Interviewer: We start with an antibody Fv against an antibiotic biosynthesis monooxygenase from Sulfolobaceae.

Target: MVSAIITYKVKSEKIKDFEEKAMAMIGLLRKNAKGLNDIKLYRNVEDFTEYIIYMEWENITELMEFPFYSYFKDIMEYGSKNVLIEKPKLRILG

Starting Fv: VH: EVQLVESGGGLVQPGGSLRLSCAASGFTFIYYVMHWVRQAPGKGLEWVAATWVAVGRTTYADSVKGRFTISADTSKNTAYLQMNSLRAEDTAVYYCARDLDFYSGDLGYWGQGTLVTVSS VL: DIQMTQSPSSLSASVGDRVTITCRASQSTGSWVAWYQQKPGKAPKLLIYSDSTLQSGVPSRFSGSRSGTDFTLTISSLQPEDFATYYCQQDDYPLTFGQGTKVEIK

This is the structural model for those sequences.
């Protein structure tokens, strides 16, 4: 089992768009992703532009494969530059 | 600390083959994307290839596609560049580099480089 | 493939000068841009990523910005250690670099 965090910094005028895209992505991952055990979206209550997605996966291979799913690429390509201040940062917790 | 050490450079004739190695230490190797970037003498940087170490997915610059193969051995924490059908324009210093983060495409860490000379 | 056209190819400047280097992407894309510094005989060093984010340990005199397909690296007050060649790089695979800008002492 491997845990990971993705940190997002969101343009203040795009917060609703980000939350909609993130929840859509989470829904698709829960339905389709092999080896996904848990996924949660958190918002920093002291900084509404900062979010984390926490994930637990069966193993590192399945964690590393999910960005290559066609449905994930479509969502991430649309939302990334239009919505974010910087690229998401991935941290693997082990 | 993160360290990347290239080796295997040298003089080779056109049409020949050479394998470069990049020994990695100071980080969990399977968490990252490894890259090769080259620089011809007096010229700029050219990205060559990348491998997503954990899953073995690869991508290449058009200039090397079909001739070069990037790979990694997770038991040795080492990335490789197999170079076949070498041409004079492949003459360069070859750097290995690691992404700053998973899937970032930002080359946060670099080796010292190894020189490949393709000449008759 | 996205081509990065960097200008100028070289410039001469004095310590304390404000230096500006520009890259233009061949297409309007979702690509993010990184900036690298390279000194003779050394590997490149990442300065800036995600258009404007400073890498850890990089002095605040370096800054990056984007306007459309134009990307800019600025050194607000040039220091002796900043004489080097600078490269931009876009992050959509295949990764591509600008041709470089050599910053020389005047």
């Amino acid at each position: 089992m491997v845990s990971a965090i993705i940190t997002y910094k969101v343009k203040s005028e795009k917060i609703k768009d980000f939350e909609e895209k993130a929840m859509a992505m989470i829904g698709l991952l829960r339905k389709n992703a092999k080896g996904l055990n848990d996924i949660k979206l958190y918002r920093n209550v002291e900084d509404f532009t900062e979010y984390i997605i926490y994930m637990e996966w069966e193993n590192i291979t399945e964690l590393m494969e999910f960005p290559f799913y066609s449905y994930f690429k479509d969502i991430m390509e649309y939302g990334s530059k239009n919505v974010l201040i910087e690229k998401p940062k991935l941290r693997i917790l082990g | 600390e993160v360290q990347l050490v290239e080796s295997g450079g040298g003089l080779v004739q056109p049409g020949g083959s050479l394998r470069l190695s990049c020994a990695a230490s100071g980080f969990t190797f399977i968490y990252y994307v490894m890259h090769w970037v080259r620089q011809a003498p007096g010229k700029g940087l050219e990205w060559v290839a990348a491998t997503w170490v954990a899953v073995g997915r690869t991508t290449y610059a058009d200039s090397v596609k079909g001739r070069f193969t990037i790979s990694a051995d997770t038991s040795k924490n080492t990335a490789y560049l197999q170079m076949n059908s070498l041409r004079a324009e492949d003459t360069a210093v070859y750097y290995c580099a690691r992404d700053l983060d998973f899937y970032s495409g930002d080359l946060g860490y670099w080796g010292q480089g190894t020189l490949v000379t393709v000449s008759s | 493939d996205i081509q990065m056209t960097q200008s100028p190819s070289s410039l001469s400047a004095s310590v304390g000068d404000r230096v500006t280097i520009t890259c233009r992407a061949s297409q309007s894309t979702g690509s993010w841009v990184a900036w690298y510094q390279q000194k003779p005989g050394k590997a490149p060093k990442l300065l800036i990523y995600s258009d404007s984010t400073l890498q850890s340990g990089v002095p605040s005199r370096f800054s990056g910005s984007r306007s459309g397909t134009d990307f800019t690296l600025t050194i607000s007050s040039l220091q002796p250690e900043d004489f080097a060649t600078y490269y931009c790089q876009q992050d959509d695979y295949p990764l591509t670099f600008g041709q470089g800008t050599k910053v020389e002492i005047k």

How does it sit?

Designer: All structures and binding changes here are computational predictions, not observations. Numbering is sequential along each chain; residues marked HC or LC are the antibody's heavy or light chain, and unmarked ones are the target's. The HC covers a largely hydrophobic patch around I60, M64, F68 and L90, with HC R57 salt-bridging E65. LC W32 lies against K81 and the loop from L84 to K87, while HC D106 and LC D91 pair with K87.

Interviewer: What does HC R57I/S104H do?

Designer: Computed binding goes down. HC I57 still touches F68 but cannot pair with E65. HC H104 trades a backbone hydrogen bond with K87 for packing and a bond to the P88 backbone. The missing salt bridge is a plausible cost.

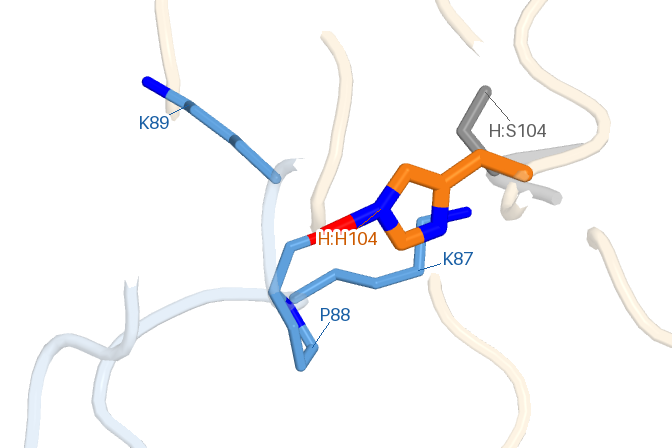
HC S104H beside target K87, P88 and K89, with the old side chain gray, the new one orange and target residues blue. Here and below, any dashes link polar atoms that lie close in one sampled model; a bond that most other predictions lack is treated as absent in the text.

Interviewer: And HC Y31R/LC Y49I?

Designer: Predicted affinity is about the same. HC R31 leaves I60 and M64, keeps I92 and hydrogen-bonds to the G94 backbone. LC I49 loses the tyrosine's hold on K89. Gains may offset losses, and the parent stays.

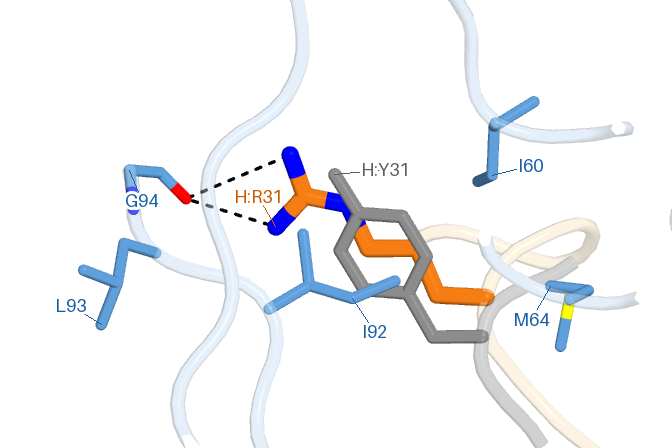
HC Y31R with target I60, M64, I92 and G94.

Interviewer: Suppose the mutant is HC Y31R/F102D.

Designer: Predicted affinity is lower. HC F102 rested on M64, P67 and L90, whereas aspartate only grazes the target. Since HC Y31R was tolerated in the previous pairing, I suspect the exchange of a ring for a charge on this greasy surface.

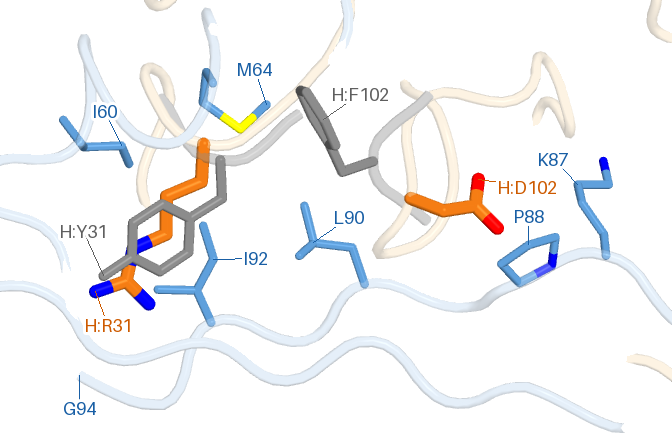
HC Y31R/F102D with target I60, M64, K87, L90 and I92.

Interviewer: What about HC F102W/LC D91E?

Designer: Computed binding hardly moves, so neither swap is kept. Tryptophan preserves the phenylalanine's contacts and adds I6. LC E91 still pairs with K87, though HC D106 no longer does. Both swaps conserve their chemistry, which may explain the tolerance.

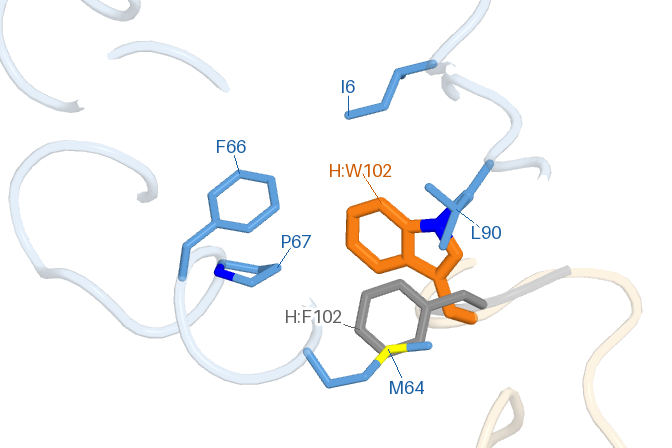
HC F102W with target I6, M64, P67 and L90.

Interviewer: How does HC D106Y/LC W32D fare?

Designer: Computed binding goes down. HC Y106 forfeits the K87 salt bridge, LC D32 retains only K87 from the tryptophan's broad footprint, and the antibody shifts on the target. Either loss could be responsible.

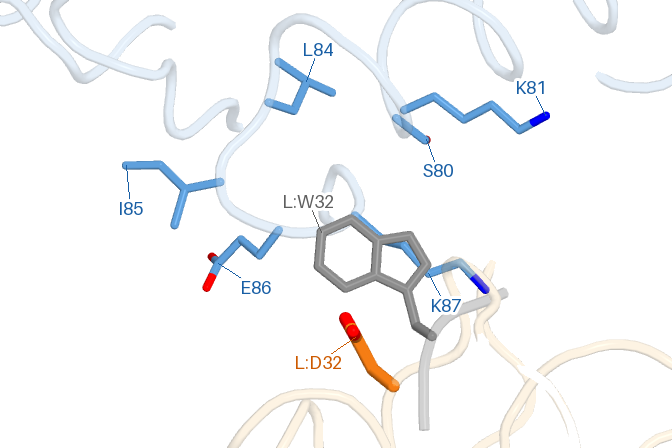
LC W32D with target K81 and L84 through K87.

Interviewer: And HC Y103P/LC D51N?

Designer: Predicted affinity is essentially unchanged, and the parent stands. HC residue 103 moves from F68 to L90, and neutral LC N51 loses the salt bridge to K81. That bridge appears dispensable here.

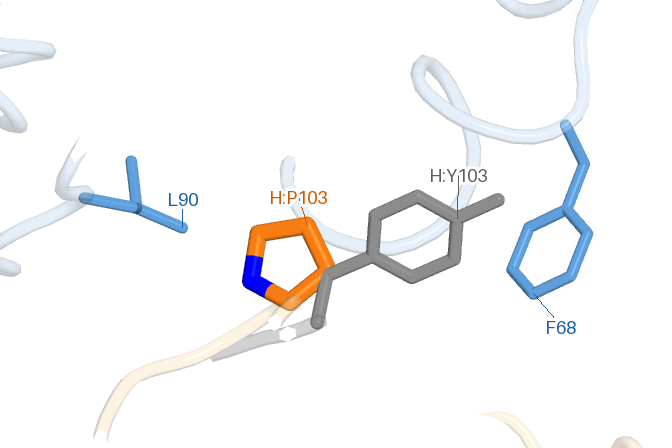
HC Y103P with target F68 and L90.

Interviewer: What happens with LC W32F/T53A?

Designer: This mutant has lower predicted affinity. The smaller ring picks up S80 but leaves L84 and I85, and alanine lacks the hydroxyl that bonded to E86. Both probably loosen the grip on that loop.

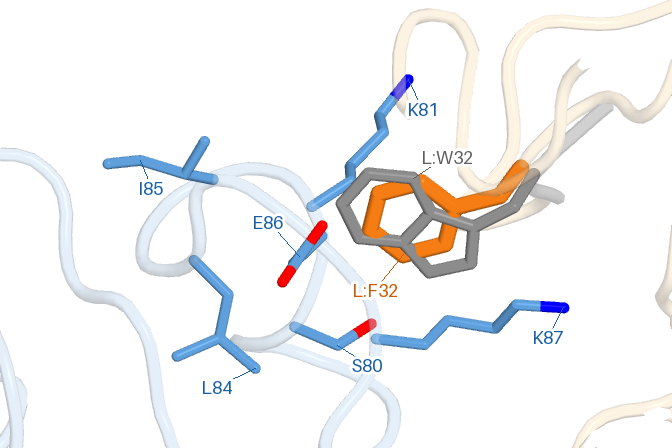
LC W32F with target S80, K81 and L84 through K87.

Interviewer: Take HC R57M/Y103V.

Designer: Computed binding goes down sharply. Both original residues touched F68, and methionine cannot reproduce the E65 salt bridge. But no reliable placement emerges for this mutant, so there are no new contacts to explain the drop.

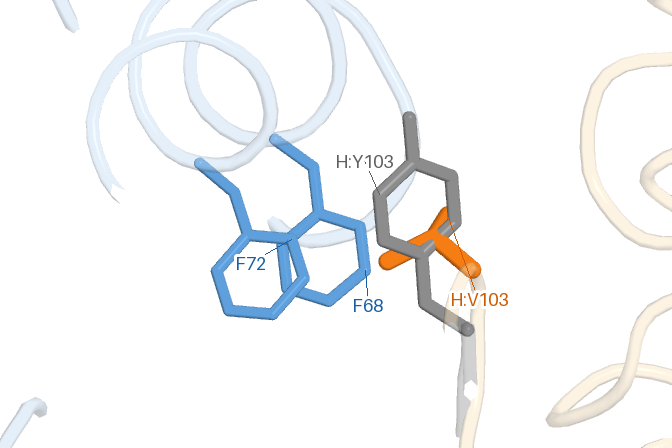
HC Y103V with target F68 and F72.

Interviewer: What about HC V55L/LC S31G?

Designer: Computed binding goes up, and this becomes the parent. Leucine keeps the valine's contacts with T61, M64 and E65 and also reaches F68. LC G31 preserves the backbone hydrogen bond with K81. Nearby, HC W52 gains M64 and HC A54 gains I60, while HC D101 bonds to the L90 backbone. Fuller hydrophobic packing is a likely reason, though neither swap is isolated.

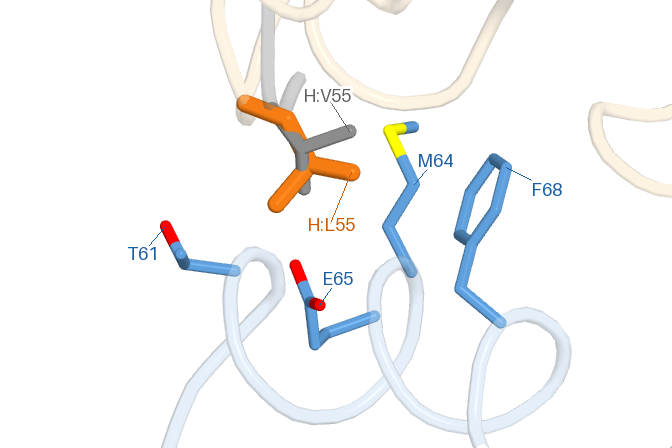
HC V55L with target T61, M64, E65 and F68.

Interviewer: From there, HC Y103L/LC G30K?

Designer: Predicted affinity is higher, so both swaps are carried forward. In the parent, HC Y103 now lies against P67, F72, P88 and L90 and hydrogen-bonds to E77. Leucine settles on I6, P67 and L90. Where glycine only brushed K81, LC K30 forms a salt bridge with E77. The swaps may be complementary, one serving the hydrophobic patch and the other the acid.

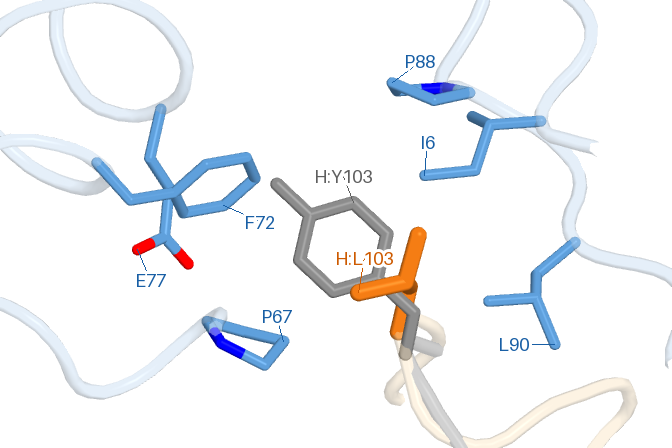
HC Y103L with target I6, P67, F72, E77, P88 and L90.

Interviewer: And HC R57L/LC G31L?

Designer: Predicted affinity is much lower. HC L57 keeps F68 but loses the E65 salt bridge, and LC L31 loses the backbone bond with K81. Every mutant that removes this arginine has suffered, suggesting its charge matters, though each carries another swap.

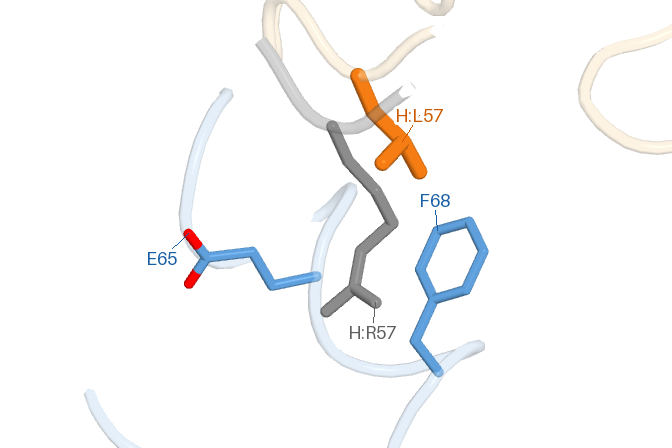
HC R57L with target E65 and F68.

Interviewer: What does HC D101R/LC W32Y give?

Designer: A large drop in computed binding. HC R101 abandons L90 and its backbone hydrogen bond. LC Y32 holds only E86 and K87, losing K81, L84 and I85. As with phenylalanine, a single ring seems too small to span this site.

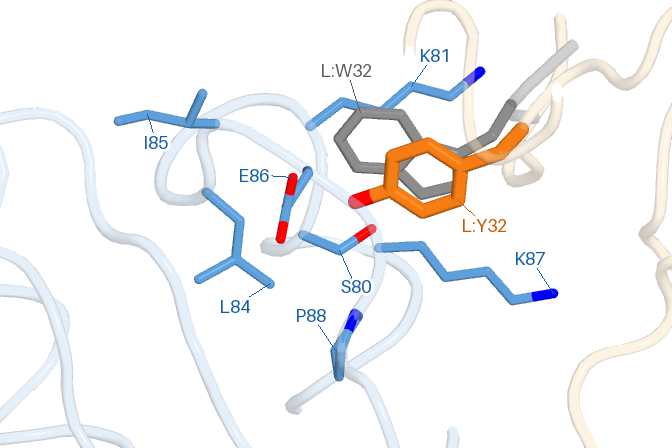
LC W32Y with target K81 and L84 through P88.

Interviewer: How about HC L55G/LC Y49W?

Designer: Computed binding goes down steeply. Glycine removes the side chain that covered T61, M64, E65 and F68. LC W49 still touches K89 but without the hydrogen bond. Losing that bond was tolerated earlier, so I lean toward the missing leucine, although tryptophan's bulk could contribute.

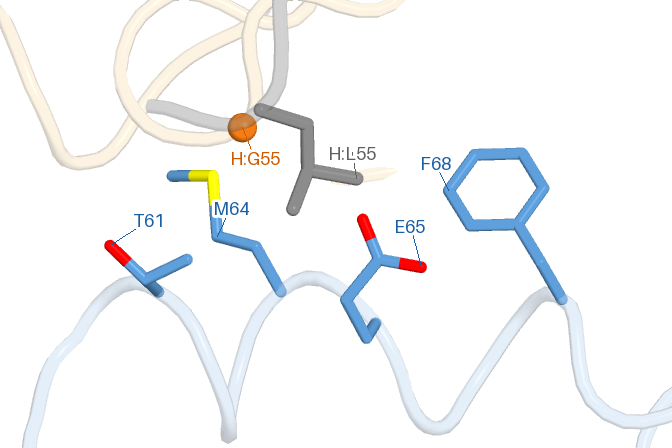
HC L55G with target T61, M64, E65 and F68.

Interviewer: And HC Y31F/S104W?

Designer: Predicted affinity is far lower. HC F31 keeps I60 and I92, and HC W104 lies on M76 and K87, where serine had little contact. Those contacts don't explain the drop. Elsewhere, HC L103 loses I6 and LC W32 loses L84, so the large ring may disturb its neighbours.

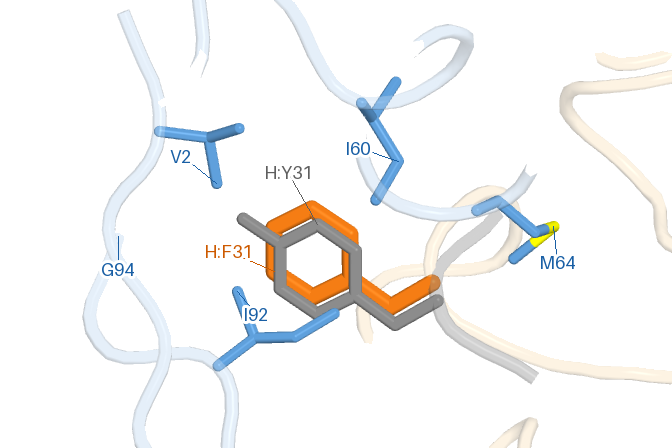
HC Y31F with target I60, M64 and I92.

Interviewer: What of HC L103N/G105V?

Designer: Computed binding goes down. Asparagine gives up I6 and L90 and only skims P67, while HC V105, like the glycine, scarcely meets K87. A polar amide probably suits this hydrophobic spot poorly.

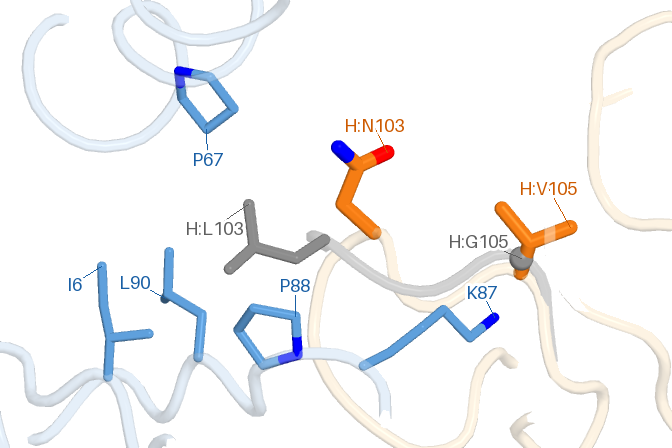
HC L103N/G105V with target I6, P67, K87 and L90.

Interviewer: Which design comes out best overall?

Designer: The one carrying HC V55L/Y103L and LC G30K/S31G. Its predicted affinity is far higher than the starting design's, and its interface is modelled with confidence.

Final Fv: VH: EVQLVESGGGLVQPGGSLRLSCAASGFTFIYYVMHWVRQAPGKGLEWVAATWVALGRTTYADSVKGRFTISADTSKNTAYLQMNSLRAEDTAVYYCARDLDFLSGDLGYWGQGTLVTVSS VL: DIQMTQSPSSLSASVGDRVTITCRASQSTKGWVAWYQQKPGKAPKLLIYSDSTLQSGVPSRFSGSRSGTDFTLTISSLQPEDFATYYCQQDDYPLTFGQGTKVEIK

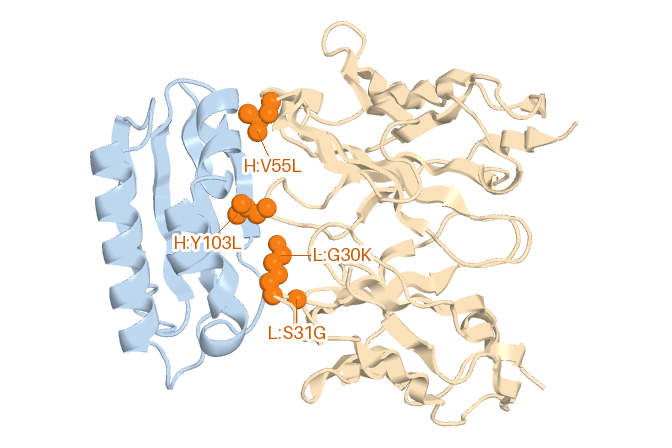
The whole final complex, with the target pale blue, the antibody pale orange and side chains that differ from the start as orange spheres.

Interviewer: So what does this target want from a binder?

Designer: The predictions favor hydrophobic coverage with matched charges around it, bearing in mind that all swaps came in pairs. That means leucine at HC 55 against M64 and F68, an aromatic ring at HC 102 over M64, P67 and L90, and leucine at HC 103 reaching I6. Hydrophobicity alone is no guarantee there, as the valine mutant at HC 103 shows. LC W32 should span K81 and the L84 to K87 loop, with a small neighbour at LC 31.

Around these, they favor HC R57 for E65, LC K30 for E77, acidic partners for K87, and HC D101 at the L90 backbone. They argue against shrinking HC 55 or LC 32, neutralizing HC 57, adding bulk at HC 104, or putting aspartate at HC 102 or asparagine at HC 103.